# Designing a minibinder for a vacuolar ATPase F subunit

Our target is the vacuolar H+-transporting two-sector ATPase F subunit from a Nitrososphaeria archaeon.

Here is its sequence: MRAVAVGGRAFVYAFRLAGIGGLVAESAREALREVYRLVEEQNIGVILVSDEYGSEFVEKIRQLSASTSRPVIYLLPRPGSRPERVEYRAILRRVLGI

And here is our starting minibinder: MSRFVREAERLADEAEEILERFREDGDREAFRERMRELRREFRRFRRRLERHGVSIEAYAIFAFRFASAAGRALEAEEEQ

Predicted structure:
Amino acid sequence: MRAVAVGGRAFVYAFRLAGIGGLVAESAREALREVYRLVEEQNIGVILVSDEYGSEFVEKIRQLSASTSRPVIYLLPRPGSRPERVEYRAILRRVLGI
Amino acid sequence: MSRFVREAERLADEAEEILERFREDGDREAFRERMRELRREFRRFRRRLERHGVSIEAYAIFAFRFASAAGRALEAEEEQ
Repeated sequence: MRAVAVGGRAFVYAFRLAGIGGLVAESAREALREVYRLVEEQNIGVILVSDEYGSEFVEKIRQLSASTSRPVIYLLPRPGSRPERVEYRAILRRVLGI
Repeated sequence: MSRFVREAERLADEAEEILERFREDGDREAFRERMRELRREFRRFRRRLERHGVSIEAYAIFAFRFASAAGRALEAEEEQ
């Protein structure tokens, strides 16, 4: 199982530093198309999606995540937005129980 | 698991320190060298996670913390 990032250039390049492959999408429509395609792939266990495309996009991703058991879809802030440490700790508690 | 969380935090803090140093001295060569070393450290950390059977979900979250800090550092270096 792999993790794949979908987001703008900064988001994807940041994840590439950590060894996670990604797909740069320049619009909400592009990002949705890529996410929908990735959900169908058998070897992908996690999709990391940037929240940079707006509230309508975010809502669509949340709906998809709620209806999908595999892959797990994480909706994450882009670099330089809100305090990522708060989001990170919230996610850790949810995923790892810590 | 808590030691893995602490290591992920340490790596992210190091990325922030590299950025702060670059903001002070503007030394692009030193910045790039330290970032390369940091990426090697993260790769070693990743291998440890794999050996200990850490889930892909947990790995992705540790990577998020590192990527956020390292990405901010690279973005700031490009702007200067």

Every structure and outcome we discuss is a model's prediction, plausible but never measured.

## Helices 2 and 3 against the target

Trial 1 makes two edits in binder helix 3: S to Y at position 68 and R to Y at position 72. The serine rests against target E84, the arginine against target G80. What this pair does, basically, is reduce predicted binding. The tyrosines find other target partners, R78, P79 and P83 for Y68 and R82 for Y72, while binder I61 loses target Y88. Perhaps the rings nudge the helix out of place. The starting design remains the running best, the one each trial builds on.

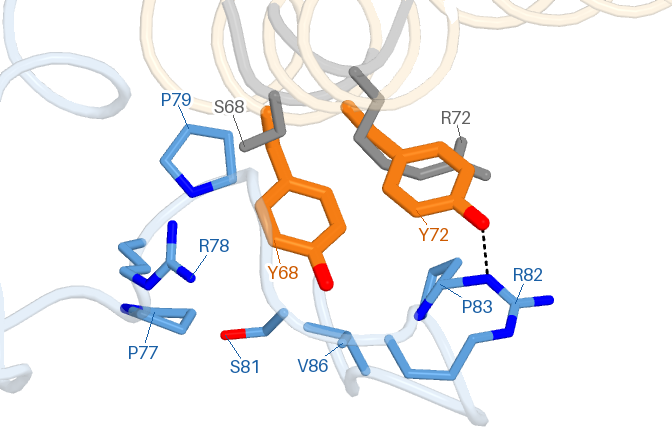
S to Y at position 68 and R to Y at position 72 near target R78, P79, R82 and P83, with old side chains gray, new ones orange and target residues blue. Here and below, any dashes link polar atoms that lie close in one sampled model; the discussion ignores those that don't recur across predictions.

Trial 2 tries M to F at position 1, F to I at position 42 and A to P at position 60. On the target, the methionine grazes L96 and I98, the phenylalanine meets A18, and the alanine meets L48. Where these edits are made, predicted affinity plunges. The model cannot place the binder reliably. Proline inside helix 3 is a natural suspect, since it interrupts backbone hydrogen bonding.

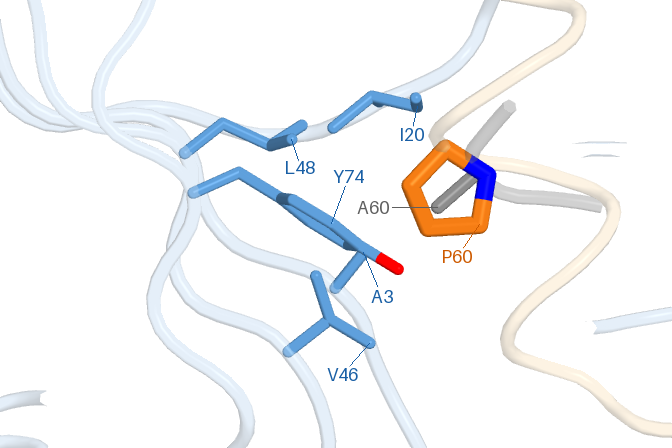
A to P at position 60, near target V46 and L48.

Trial 3 changes only F to Y at position 42, the helix 2 residue against target A18. Predicted affinity following this edit turns out higher, and we have a new running best. The ring keeps A18, and binder I56, E57 and A60 gain target M1, V95 and V46 respectively, although binder Y59 loses its hydrogen bond to the A18 backbone. The added hydroxyl may subtly reseat the binder.

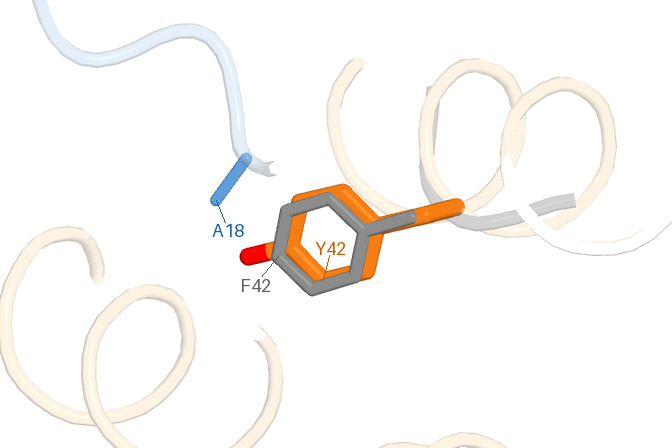
F to Y at position 42, beside target A18.

Trial 4 is E to W at position 57, where helix 3 lies against target V72 and V95. What this edit does is sharply reduce predicted binding. No dependable bound arrangement emerges. Tryptophan may be too bulky here, or the glutamate's acidic group may be needed.

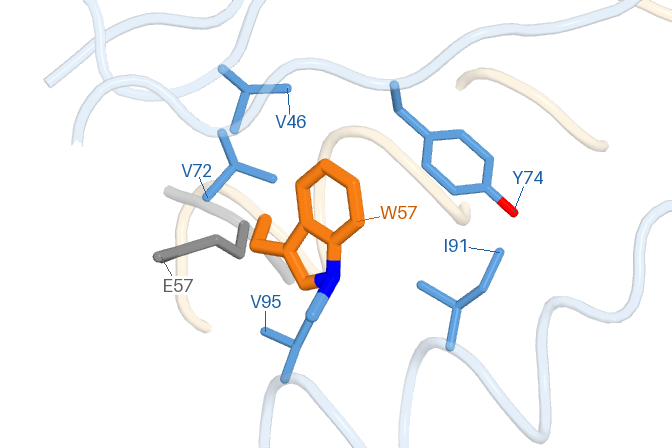
E to W at position 57, near target V72, Y74 and V95.

## Around target A18, R85 and Y88

Trial 5 combines D to P at position 13 with R to G at position 46. The aspartate, in helix 1, brushes target R85; the arginine, in helix 2, hydrogen-bonds to the backbone of target A18. With these edits, modelled affinity falls steeply. The binder's placement becomes uncertain. Proline and glycine both tend to destabilize helices, and glycine has no side chain to supply that bond.

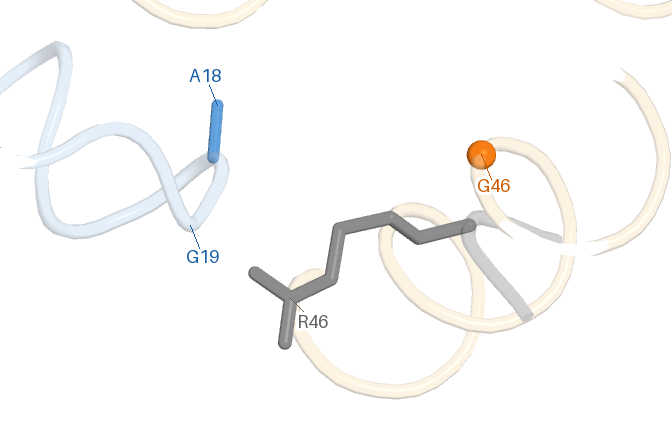
R to G at position 46, beside target A18 and G19.

Trial 6 brings E to D at position 9, R to M at position 46 and A to G at position 67. The glutamate hydrogen-bonds to target Y88, the arginine to target A18, and the alanine nestles against target A14 and F15. Predicted affinity turns out lower. Binder D9 forms salt bridges with target R85 and R89, but M46 and G67 only skim the target. The lost bonds and packing probably outweigh the new charge pairs.

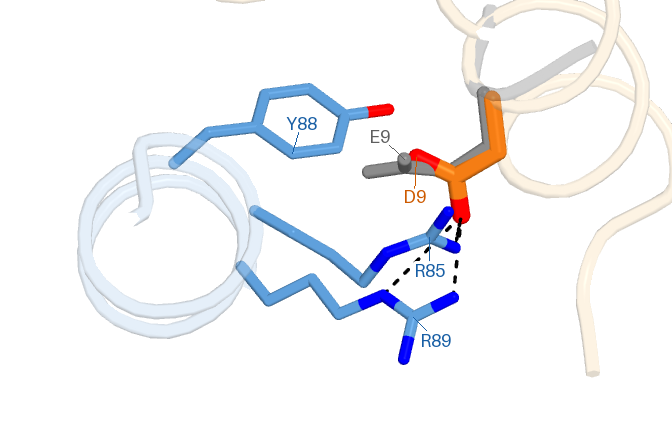
E to D at position 9 near target R85, Y88 and R89, with the old binder laid onto the new pose.

Trial 7 makes M to I at position 1, A to T at position 58 and R to E at position 65. On the target, the methionine contacts L96, the alanine grazes V95 and L96, and the arginine leans on Y88 near the likewise positive R85. What these edits do is greatly reduce expected binding. Binder E65 gains a salt bridge to R85 and a hydrogen bond to Y88, but I1 has no lasting contact, T58 hardly reaches L96, and F64 and S68 lose target E84. Relieving a repulsion apparently need not improve the whole interface.

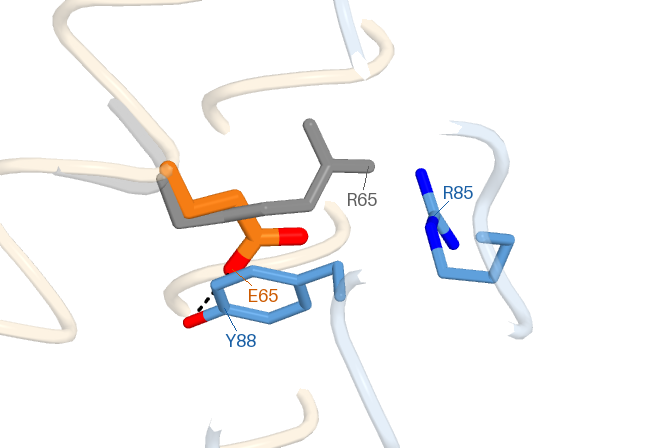
R to E at position 65, beside target R85 and Y88.

## The middle of helix 3 and its flanks

Trial 8 tries A to M at position 60 and A to I at position 63. The first alanine faces target V46 and L48, the second target I20. Where these edits are made, predicted affinity drops sharply. The model finds no convincing fit. These positions may need small side chains so the helix can lie close.

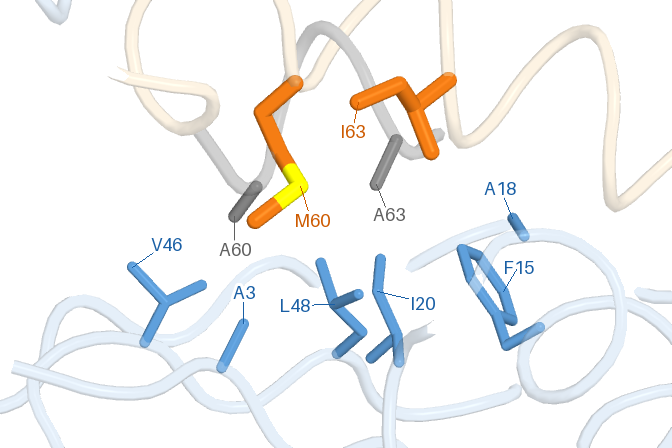
A to M at position 60 and A to I at position 63, near target I20, V46 and L48.

Trial 9 introduces I to Y at position 61, R to E at position 65 and G to W at position 71. The isoleucine sits among target Y74, Y88, I91 and L92, the arginine also meets Y88, and the glycine brushes target A14 and L17. Computed affinity following these edits turns out far lower. We have no trustworthy complex to inspect, but two new rings could crowd the binding face.

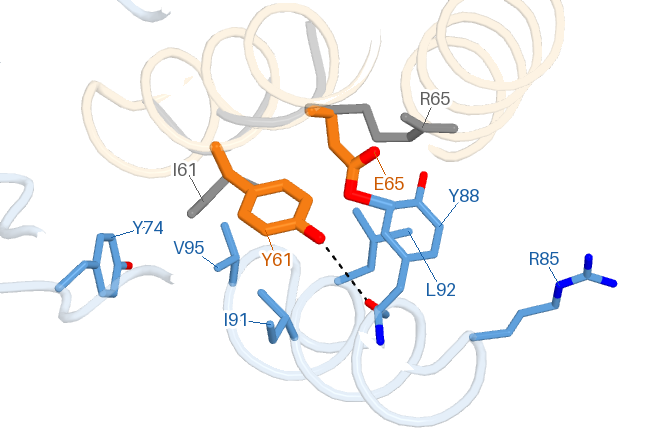
I to Y at position 61 and R to E at position 65, near target Y74, R85 and Y88.

Trial 10 pairs R to N at position 65, against target Y88, with S to K at position 68, where serine touches target P79 and hydrogen-bonds to target E84. What the pair does is cut predicted binding severely. Binder N65 keeps Y88, but K68 scarcely meets E84, and binder F64 loses it. Lysine may be too long to use that nearby negative charge.

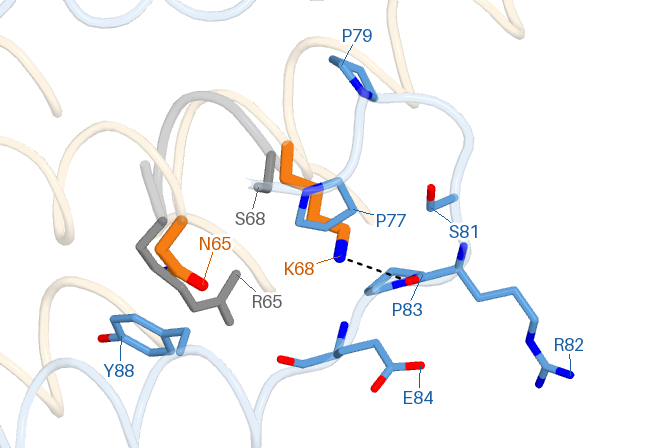
R to N at position 65 and S to K at position 68, near target P79, E84 and Y88.

Trial 11 makes E to K at position 9 and R to Y at position 46, whose side chains hydrogen-bond to target Y88 and A18 respectively. Here the binder's expected affinity tumbles. Neither replacement holds a contact, and helix 3 loses packing at target Y88 and E84. Besides the missing bonds, lysine may be repelled by target R85 and R89.

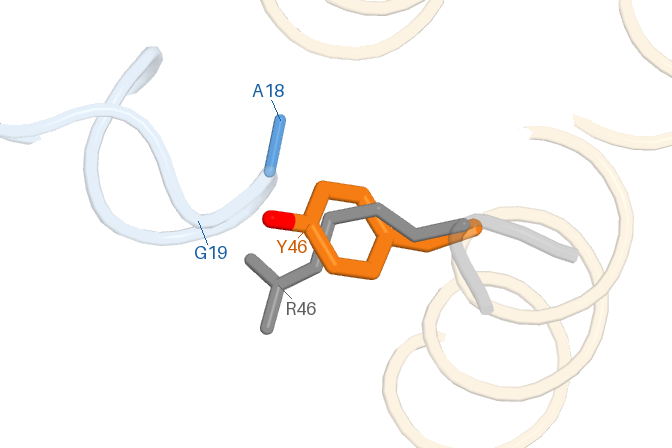
R to Y at position 46, beside target A18 and G19.

Trial 12 is I to E at position 61 alone, amid target Y74, Y88, I91 and L92. Predicted affinity turns out much lower. The binder has no well-defined seat, probably because burying a charge among these largely nonpolar side chains is costly. The running best still carries only Y42 as an edit.

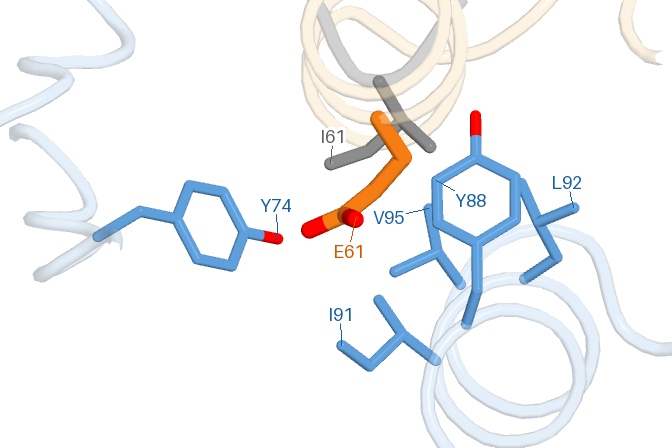
I to E at position 61, among target Y74, Y88, I91 and L92.

## The target's C-terminal helix and neighboring strands

Trial 13 edits helix 1: V to I at position 5 and A to V at position 8. The valine touches target L92; the alanine has no regular partner. What these edits do, basically, is boost predicted binding, and both join the running best. Binder I5 reaches target L96 as well as L92, while V8 brushes target Y88. A little more hydrocarbon seems to cover this helix better.

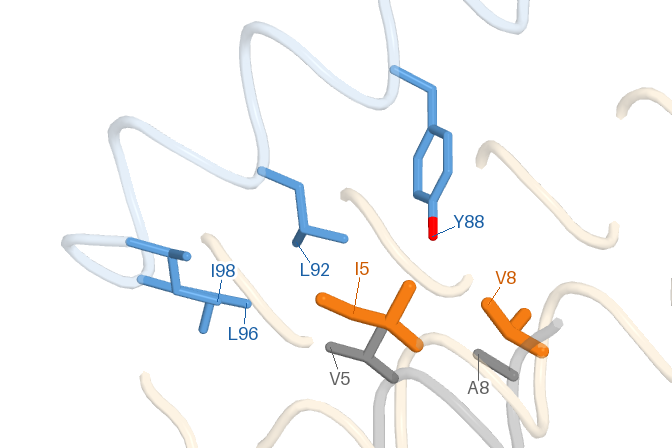
V to I at position 5 and A to V at position 8, near target Y88, L92 and L96.

Trial 14 tries E to R at position 57, R to N at position 65 and R to Y at position 72. The glutamate contacts target V72 and V95 and now hydrogen-bonds to target Y74; the arginines meet target Y88 and G80. Where these edits are made, modelled affinity falls a long way. The docking is unresolved. Reversing the charge beside Y74 is one possible cause.

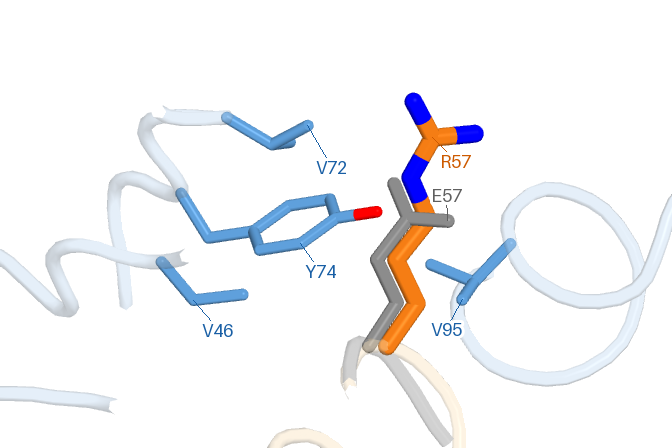
E to R at position 57, near target V72, Y74 and V95.

Trial 15 makes E to D at position 57, I to G at position 61 and E to K at position 75. Binder E57 bonds to target Y74, I61 fills the space by target Y88 and I91, and E75 grazes target P79. Expected affinity following these edits turns out far lower. The model cannot settle on a complex. Glycine probably leaves a cavity, and aspartate may fall short of Y74.

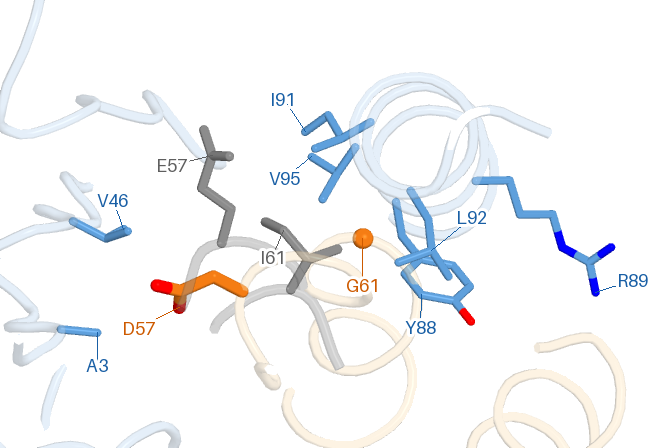
E to D at position 57 and I to G at position 61 near target V46, Y88, I91 and V95, with the variant laid onto the earlier design's pose.

Trial 16 combines E to D at position 9, R to S at position 48 and I to L at position 56. The glutamate currently pairs with target R85, the arginine has no stable contact, and the isoleucine lies on target M1, R2, A3 and V46. What this set does is raise predicted binding, so we keep all three. Binder D9 bridges target R85 and R89 and hydrogen-bonds to target Y88, L56 trades A3 for target G45, and S48 stays unengaged. Aspartate made those bridges in trial 6 too, so it may pay off when binder R46 and A67 are intact, though we never see it alone.

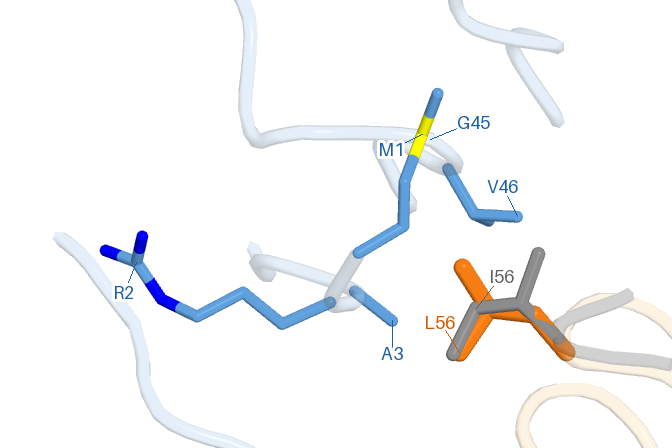
I to L at position 56, near target M1, R2, G45 and V46.

Trial 17 brings D to L at position 9, R to A at position 46 and E to M at position 57. The old residues hydrogen-bond to target Y88, A18 and Y74 respectively, and the aspartate also has its salt bridges. With these edits, predicted affinity plummets. No credible binding mode remains, plausibly because nonpolar side chains cannot replace those polar links.

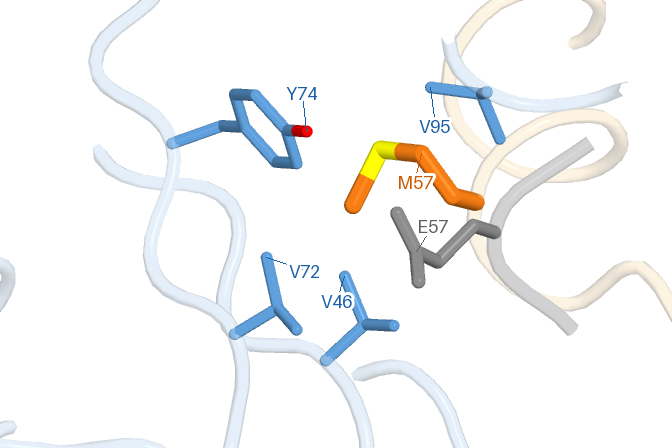
E to M at position 57, near target V72, Y74 and V95.

Trial 18 tries E to R at position 17, A to L at position 58 and E to L at position 75. Binder E17 has no consistent partner, A58 skims target L92, V95 and L96, and E75 skims target A10, P79 and G80. Computed affinity turns out higher, and all three enter the running best. Binder L58 now presses against V95 and L96, and L75 against A10, while R17 remains unengaged. Firmer nonpolar packing probably outweighs losses elsewhere, including binder D9's hydrogen bond to target Y88.

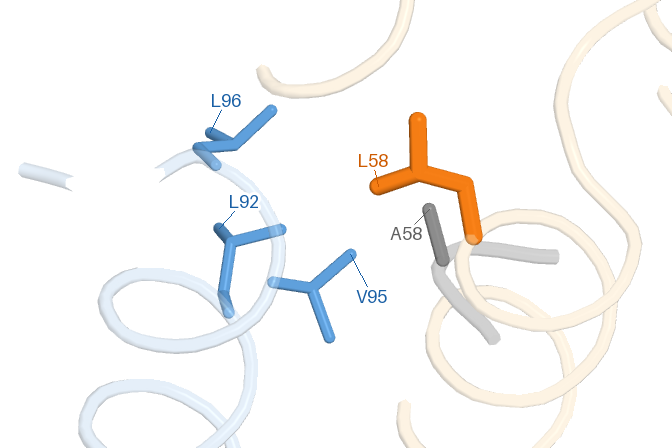
A to L at position 58, beside target L92, V95 and L96.

Trial 19 makes L to Y at position 58, against target V95 and L96, and R to Q at position 65, against target Y88. What these edits do is strongly reduce predicted binding. Both residues keep those partners, but binder M1 loses target L96 and binder E57 loses its bond to target Y74. The larger ring may displace its neighbors, though the contacts hardly explain so large a drop.

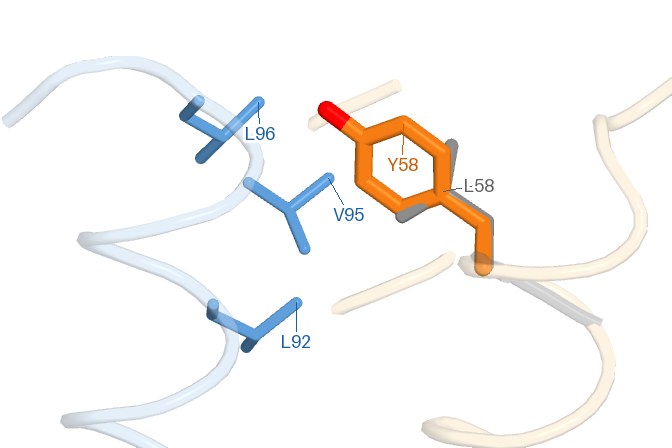
L to Y at position 58, beside target L92, V95 and L96.

## The whole interface

Our overall best comes from trial 18 and is predicted to bind far better than the start. It carries the edits of trials 3, 13, 16 and 18, giving binder I5, V8, D9, R17, Y42, S48, L56, L58 and L75.

Here is its sequence: MSRFIREVDRLADEAERILERFREDGDREAFRERMRELRREYRRFRRSLERHGVSLELYAIFAFRFASAAGRALLAEEEQ

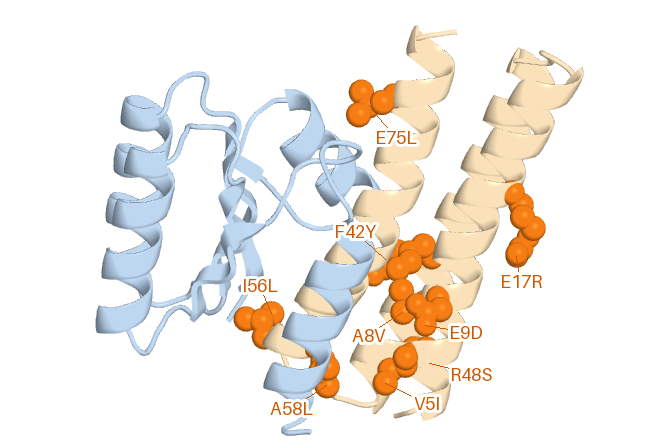
The final complex, with the target pale blue, the binder pale orange and side chains that differ from the start as orange spheres.

So what does this target want? The predictions favor a largely nonpolar helix 3 that fits closely. At its center, binder I61 meets target Y74, Y88 and I91, while F64, never edited, spans target F15, L76, P77, E84 and Y88. Around them, the favored designs keep alanine at 60, 63 and 67 and serine at 68. Toward the edges, they use isoleucine at 5 and leucine at 56, 58 and 75. Tyrosine at 42, against target A18, is the only improvement tested alone.

The predictions also favor polar anchors: an acid at binder position 9 near target R85, arginine at 46 by the backbone of target A18, and glutamate at 57 beside target Y74. Binder R65 looks worth keeping despite its positive neighbor, since every variant replacing it fares much worse, though always alongside other edits.

Finally, the predictions argue against a charge at 61 and tryptophan at 57. Less directly, because those edits come in groups, they argue against new prolines or glycines in the helices, bulk at the small central positions, and trading the polar anchors for nonpolar side chains.